A glutamate on a strand stands out among the many asparagines of one surface of the target, the cell shape determination protein CcmA from Burkholderiales. The binder designed against it is a nanobody.

Target sequence: MFKKLKLGQPSKDQQIDKTVIGQSAVVVGNIVSQDLVQLKGHVVGNIDVNGSPNAQLSVLSQAHVEGDINAQQAVVNGVVMGNIESNGRVELHAGADVKGNISYATMAIEHGAKLYGMMSNNNVEQH

Starting nanobody: QVQLVESGGGLVQPGGSLRLSCAASGFTDSLNAMAWFRQAPGKEREGVSWLRLNTGGTTYVDSVKDRFTISRHNANNTVYLQMNMLKPEDTAIYYCAARDRNGVGTRAELYAYWGQGTQVTVSS

Predicted complex (target, then binder):
Amino acid sequence: MFKKLKLGQPSKDQQIDKTVIGQSAVVVGNIVSQDLVQLKGHVVGNIDVNGSPNAQLSVLSQAHVEGDINAQQAVVNGVVMGNIESNGRVELHAGADVKGNISYATMAIEHGAKLYGMMSNNNVEQH
Amino acid sequence: QVQLVESGGGLVQPGGSLRLSCAASGFTDSLNAMAWFRQAPGKEREGVSWLRLNTGGTTYVDSVKDRFTISRHNANNTVYLQMNMLKPEDTAIYYCAARDRNGVGTRAELYAYWGQGTQVTVSS
């Protein structure tokens, strides 16, 4: 059994809050956070995870998002039906299935990831 | 289908403030973002601030962070840019722009609708 940290004591290891939407959960509505958000369940609505350099959305392999994602960083292993906008890094892992357009500053795509849409790099000049 | 009209520009001393307004009309239900861009004489147009209409989320270029605030009025289709602590390098024509539902990203070419612009001059 883990030894618990003292309640109510902020520590350097706990400056970043984490929100977890469990696998059996269905959220209908928007999620807005400035910290780490981890999705295992189903979200019908828009997600905005920004406001700090460490803000990150993780869409796990069981998760489904029906709506648009705006995140400082996004790590996708599940299903997204909507657009993904990031001013930072977007990672599409092997289980990713994205139906929508993606904007990013940097991107990594693993073998097996699926994207049905356009990609637009925020830093690339086009003529 | 969408018309954007800017107002609120003018001449201001360094350190001063201005509030720009952008009134949107027409088929605005198709929009997913509104933004401010600016163009100084002899320079390329650059993005300043973006507001995502679906979540209310905001983005700023580093040079205006903590000085500029983008917002909107819930009762109408008006977006504002509150500009504080203005500097001579903020002198530019400021443009309101809007992006339709299929657009993503911050680049100007992804914005389908543009206002005529309003001049901001910070004298020094």

Every structure and binding outcome here is computed, and none is measured. Numbering runs sequentially along each chain and follows no antibody scheme. Each mutant is made from, and compared with, the best design so far, called the reference. All mutations are in the binder.

What's the binding verdict on T55K, in CDR2?

Prediction: Unfavorable, with weaker binding. A small hydroxyl-bearing side chain becomes long and positive. Neither the start nor the mutant can be placed reliably on the target, so no contact explains the result. T55 stays.

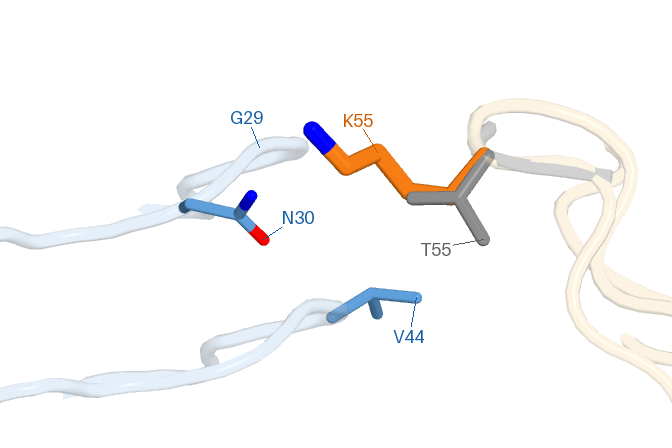
T55K near target G29, N30 and V44, with the old binder laid onto the new pose, the old side chain gray, the new one orange and target residues blue. Here and below, any dashes link polar atoms that lie close in one sampled model; some don't hold up in repeat predictions, and the text doesn't count them.

What do R52G and T55R, both in CDR2, mean for target engagement?

Prediction: Probably weaker engagement. The pair moves an arginine along the loop and leaves a flexible glycine behind. The pose remains uncertain and the two effects cannot be separated. Both mutations are dropped.

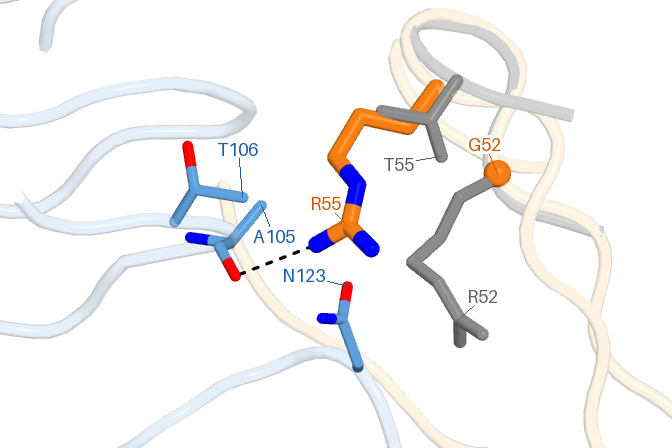
R52G and T55R near target A105, T106 and N123, with the old binder laid onto the new pose.

Does R52T, in CDR2, help or harm binding?

Prediction: It harms binding. Threonine lacks arginine's reach and charge, but without a dependable pose the loss cannot be traced to a target partner. R52 is kept.

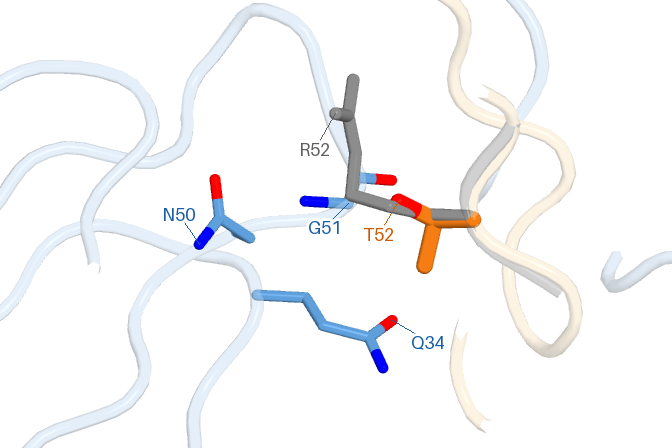
R52T near target Q34, N50 and G51, overlaid in the mutant's pose.

What does G105D, in CDR3, do to affinity for the target?

Prediction: It reduces affinity. Aspartate adds a negative charge and restricts a backbone that glycine leaves free. Either could matter, though the models are too uncertain to say. G105 remains.

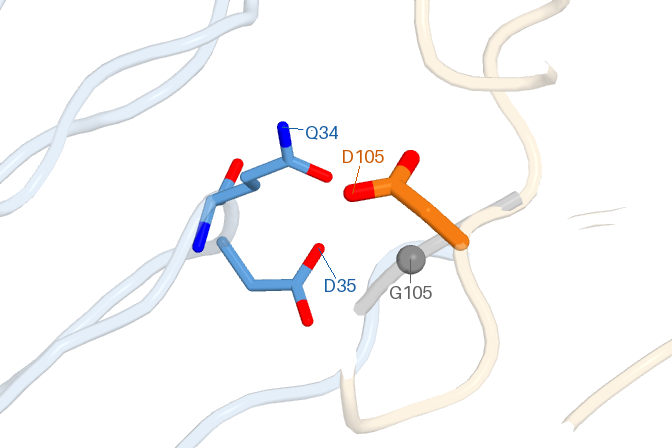
G105D near target Q34 and D35, overlaid in the mutant's pose.

Is the mutant with N54D in CDR2 and V104G in CDR3 the better binder?

Prediction: No, it is expected to be worse. One loop gains an acid and the other loses a hydrophobic side chain. No settled pose emerges to show which matters, and neither mutation is kept.

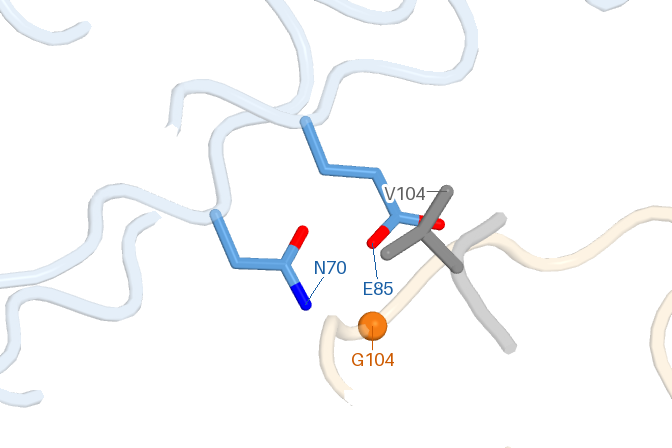
V104G near target N70 and E85, overlaid in the mutant's pose.

What's the verdict on T59H, in CDR2?

Prediction: Unfavorable, with weaker binding. An imidazole ring replaces the compact threonine, but there are no trustworthy contacts to explain the cost. The reference is unchanged.

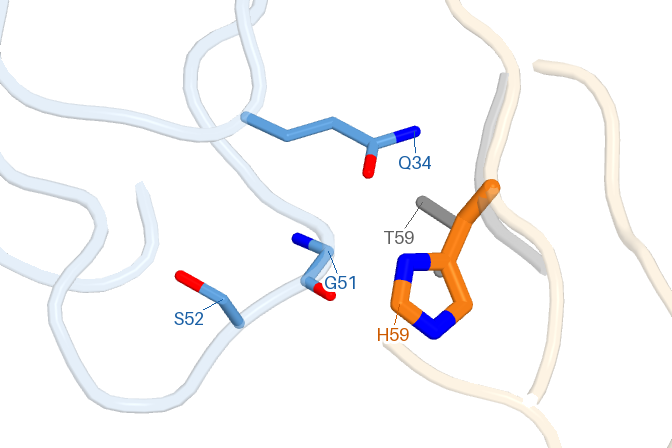
T59H near target Q34, G51 and S52, overlaid in the mutant's pose.

How does G57E, in CDR2, affect target engagement?

Prediction: It probably weakens engagement. Glutamate brings bulk and charge where there was no side chain. The binder's placement is unresolved, so the cause is too, and the start remains the reference.

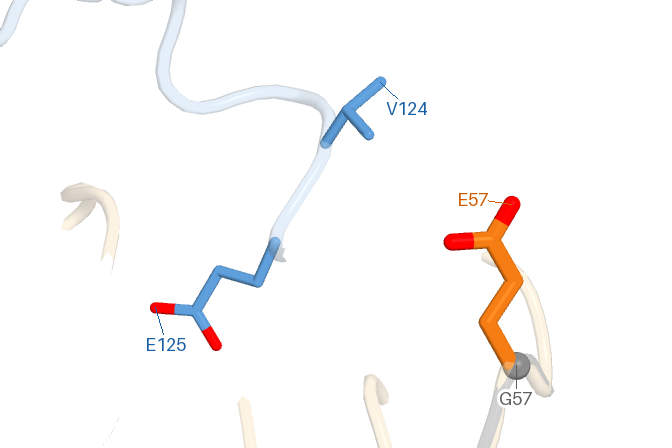
G57E near target V124 and E125, overlaid in the mutant's pose.

Does L110R, in CDR3, help or harm binding?

Prediction: It helps. With leucine the binder has no reliable placement, whereas with arginine it takes a defined pose in which R110 hydrogen bonds to target S120. A long hydrogen-bond donor plausibly suits this polar surface better than a hydrocarbon does. In this pose, binder R52 forms a salt bridge with target E85, and binder R101 with target D68. The L110R mutant becomes the reference.

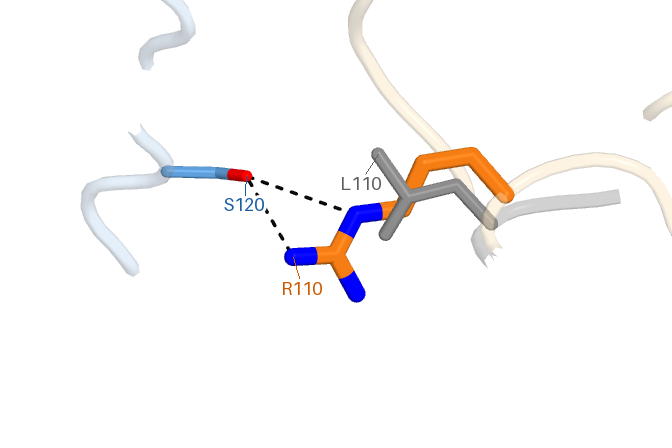
L110R beside target S120.

What does T106Y, in CDR3, do to affinity?

Prediction: It reduces affinity sharply. Binder T106 only grazes target N87 and N122, and with tyrosine there the defined pose is lost. The large ring may be hard to accommodate in the loop as it stands. The mutant is set aside.

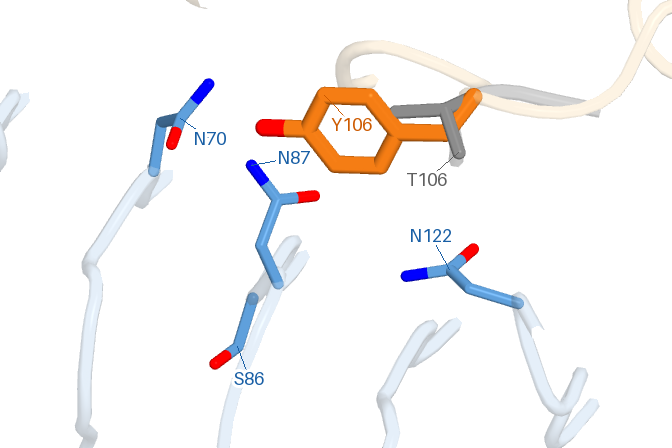
T106Y laid onto the reference pose, near target N70, S86, N87 and N122.

Is the mutant with N102F, in CDR3, the better binder?

Prediction: No, it is expected to be far worse. Binder N102 lightly touches target N101, while the mutant cannot be placed with confidence. A bulky ring without hydrogen-bonding groups may be a poor neighbor for the target's amides. N102 stays.

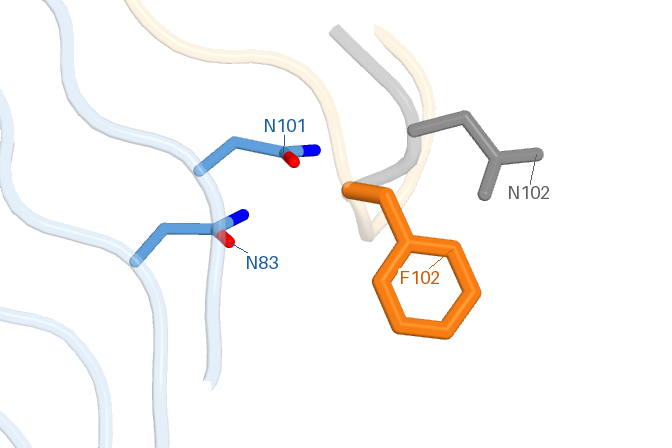
N102F laid onto the reference pose, near target N83 and N101.

What's the binding verdict on T59E, in CDR2?

Prediction: Very unfavorable, with much weaker binding. Binder T59 merely brushes target N87, which hardly explains why the mutant loses its pose. Since histidine also fares worse here, the position may prefer a small side chain. T59 is retained.

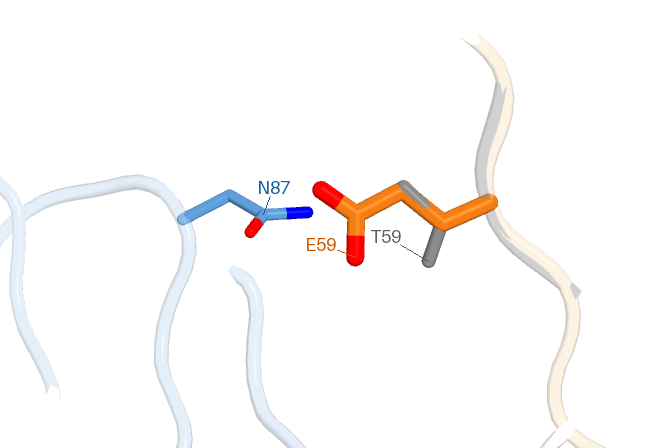
T59E laid onto the reference pose, near target N87.

What follows for target engagement when G103S and T106Y are made together in CDR3?

Prediction: Probably stronger engagement. Where T106 skims target N87 and N122, Y106 rests against N87 and hydrogen bonds to target N70, as suits a ring tipped with a hydroxyl. Binder G103 grazes target N83, but S103 has no lasting partner. Elsewhere, binder R52 switches its salt bridge from target E85 to D48, binder R107 settles against target V124, and binder R101 loses its bridge to target D68.

T106Y alone is strongly disfavored, so the serine changes how the tyrosine is received, perhaps by shaping the loop. What G103S does alone is untested. Both mutations enter the reference.

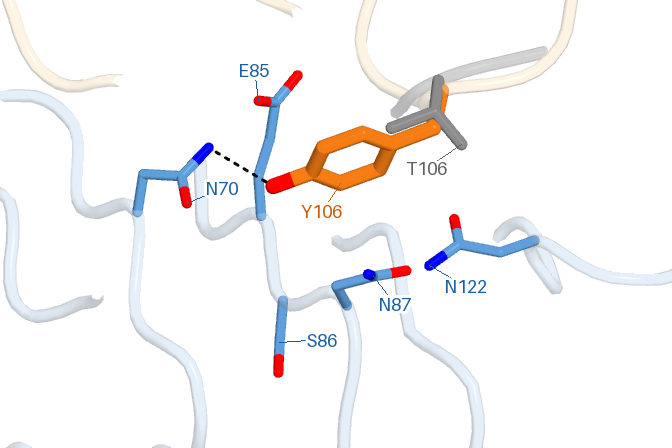
T106Y among target N70, E85, S86, N87 and N122.

Does R52D, in CDR2, help or harm binding?

Prediction: It harms binding greatly. Binder R52 pairs with target D48 and lies against target N70, and with aspartate no dependable pose remains. Reversing the charge likely turns attraction to this acidic patch into repulsion. The reference keeps R52.

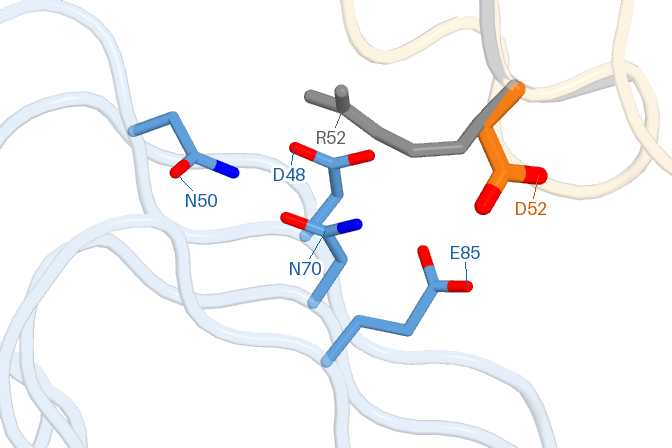
R52D laid onto the reference pose, near target D48, N50, N70 and E85.

What do L31I in CDR1 and N54L in CDR2 together do to affinity?

Prediction: They raise it. Binder position 31 has no consistent target contact with either side chain. L54 keeps the backbone hydrogen bond that N54 makes to target N30, a bond that needs no particular side chain, but gives up the packing against target N46. Meanwhile, binder R101 regains its salt bridge with target D68. The local contacts do not explain the gain, which may be indirect, and neither mutation can be credited alone. Both are carried forward.

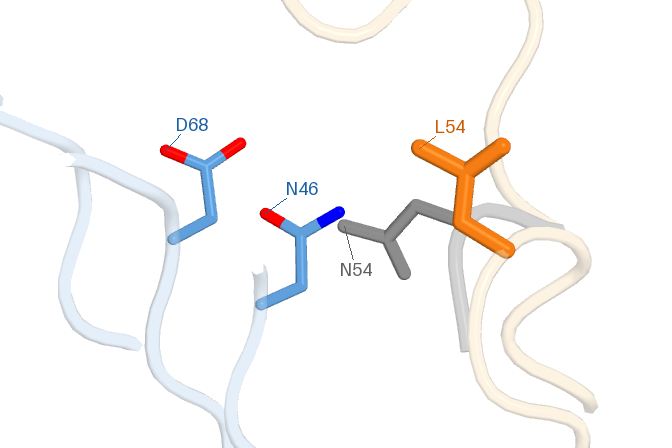
N54L near target N46 and D68.

Is the mutant with R52Q, in CDR2, the better binder?

Prediction: No, it is expected to be much worse. The pose changes, and Q52 hydrogen bonds to target D48 and leans on target V32, in place of arginine's salt bridge to D48 and packing against N70. A neutral donor seems an inadequate substitute. Taken with the glycine, threonine and aspartate mutants, this suggests a need for positive charge, reach or both. R52 stays.

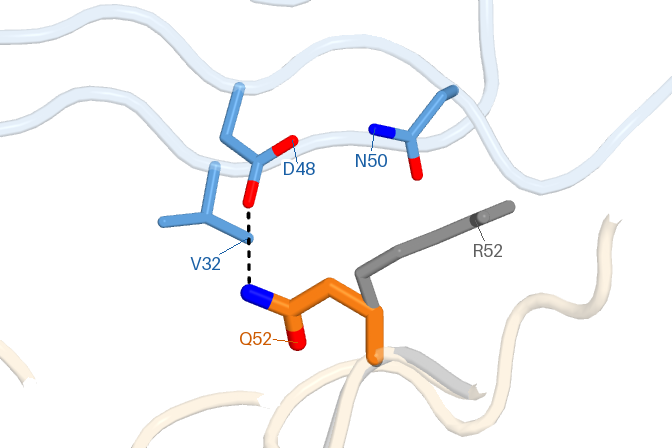
R52Q near target V32, D48 and N50, overlaid in the mutant's pose.

What's the binding verdict on R101H with Y106K, both in CDR3?

Prediction: Strongly unfavorable, with far weaker binding. H101 keeps the backbone hydrogen bond to target N83 but loses the salt bridge to target D68, as expected of a shorter, mostly neutral side chain. K106 hydrogen bonds to target N87, replacing tyrosine's packing there and its bond to target N70. Either loss could be responsible, and both mutations are discarded.

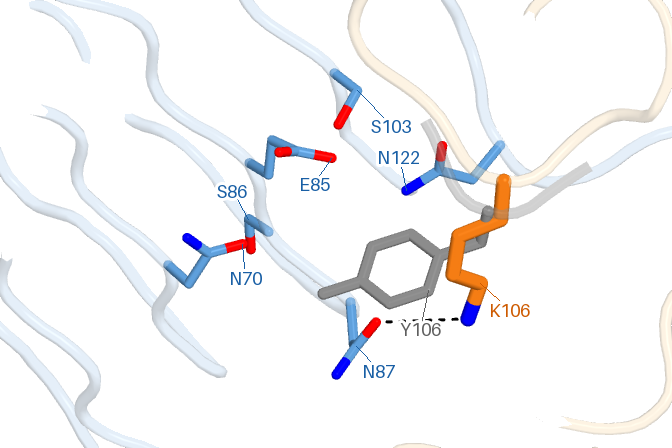
Y106K among target N70, E85, S86, N87, S103 and N122.

How does R101M, in CDR3, affect target engagement?

Prediction: Engagement is probably much weaker. Binder R101 bridges to target D68 and bonds through its backbone to target N83, whereas the mutant finds no convincing pose. Methionine is long and flexible but uncharged, so the charge appears to matter, which also fits the histidine mutant. R101 is kept.

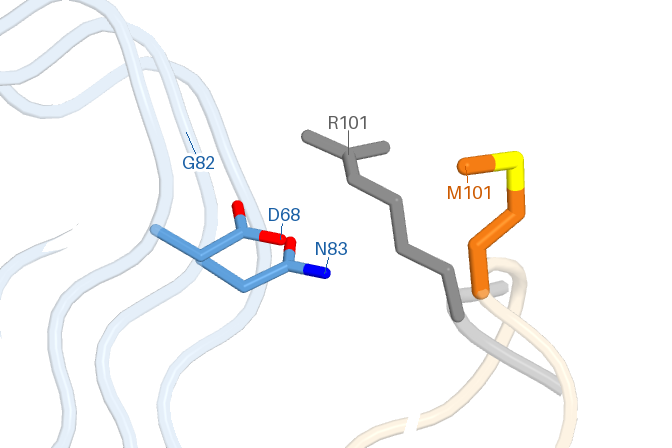
R101M laid onto the reference pose, near target D68, G82 and N83.

Does S103N, in the binder's CDR3, help or harm binding?

Prediction: It helps. In the reference, binder S103 just brushes target E85, and N103 makes no persistent contact at all. Its neighbor N102, however, gains a hydrogen bond to target N83 and a backbone hydrogen bond to target N101. The asparagine may favor a loop shape that presents N102 better. The mutation is kept.

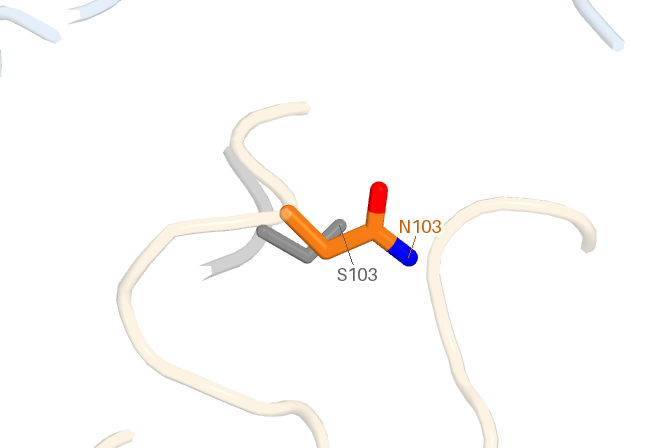
S103N, with no target residue close enough to be drawn.

The best design overall is this last mutant, which carries L31I, N54L, G103N (by way of serine), T106Y and L110R. It is predicted to bind far better than the start, and its interface is modelled with confidence.

Final nanobody: QVQLVESGGGLVQPGGSLRLSCAASGFTDSINAMAWFRQAPGKEREGVSWLRLLTGGTTYVDSVKDRFTISRHNANNTVYLQMNMLKPEDTAIYYCAARDRNNVGYRAERYAYWGQGTQVTVSS

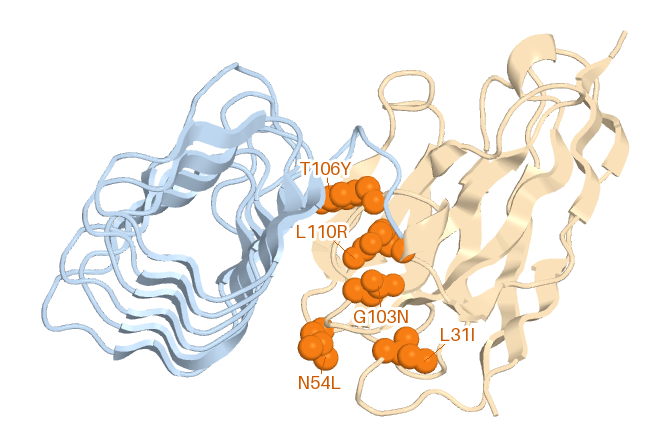
The whole final complex, with the target pale blue, the binder pale orange and the side chains that differ from the start as orange spheres.

The predictions favor a binder that meets this target's acidic strand residues with arginines: R52 for target D48, R101 for target D68 and, though it is never varied, R99 for target E85. At binder position 106 they favor tyrosine, which in the final model bonds to target N70 and lies against S86 and N87. That preference depends on the loop, holding with serine or asparagine at binder position 103 but not with glycine. Arginine is favored over leucine at position 110, although its bond to target S120 is not among the final contacts.

Around these, the models favor compact residues in CDR3. Binder N102 bonds to target N83 and N101, V104 nestles against target N83, E85 and N101 through S103, and the G105 backbone bonds to target E85. Farther along, binder R107 lies against target N122 and V124, and E109 bonds to the backbone of target Q126. In CDR2, T55 touches target N46 and bonds to D48, while the L54 backbone holds target N30.

The predictions argue against neutralizing or reversing the charge at binder positions 52 and 101, and against the larger side chains tried at T55, T59 and N102. They also disfavor acids in place of G57 and G105, though the evidence at 55, 57 and 105 comes from uncertain poses. Above all, they favor well-placed positive charges and hydrogen-bonding groups, on loops shaped to present them.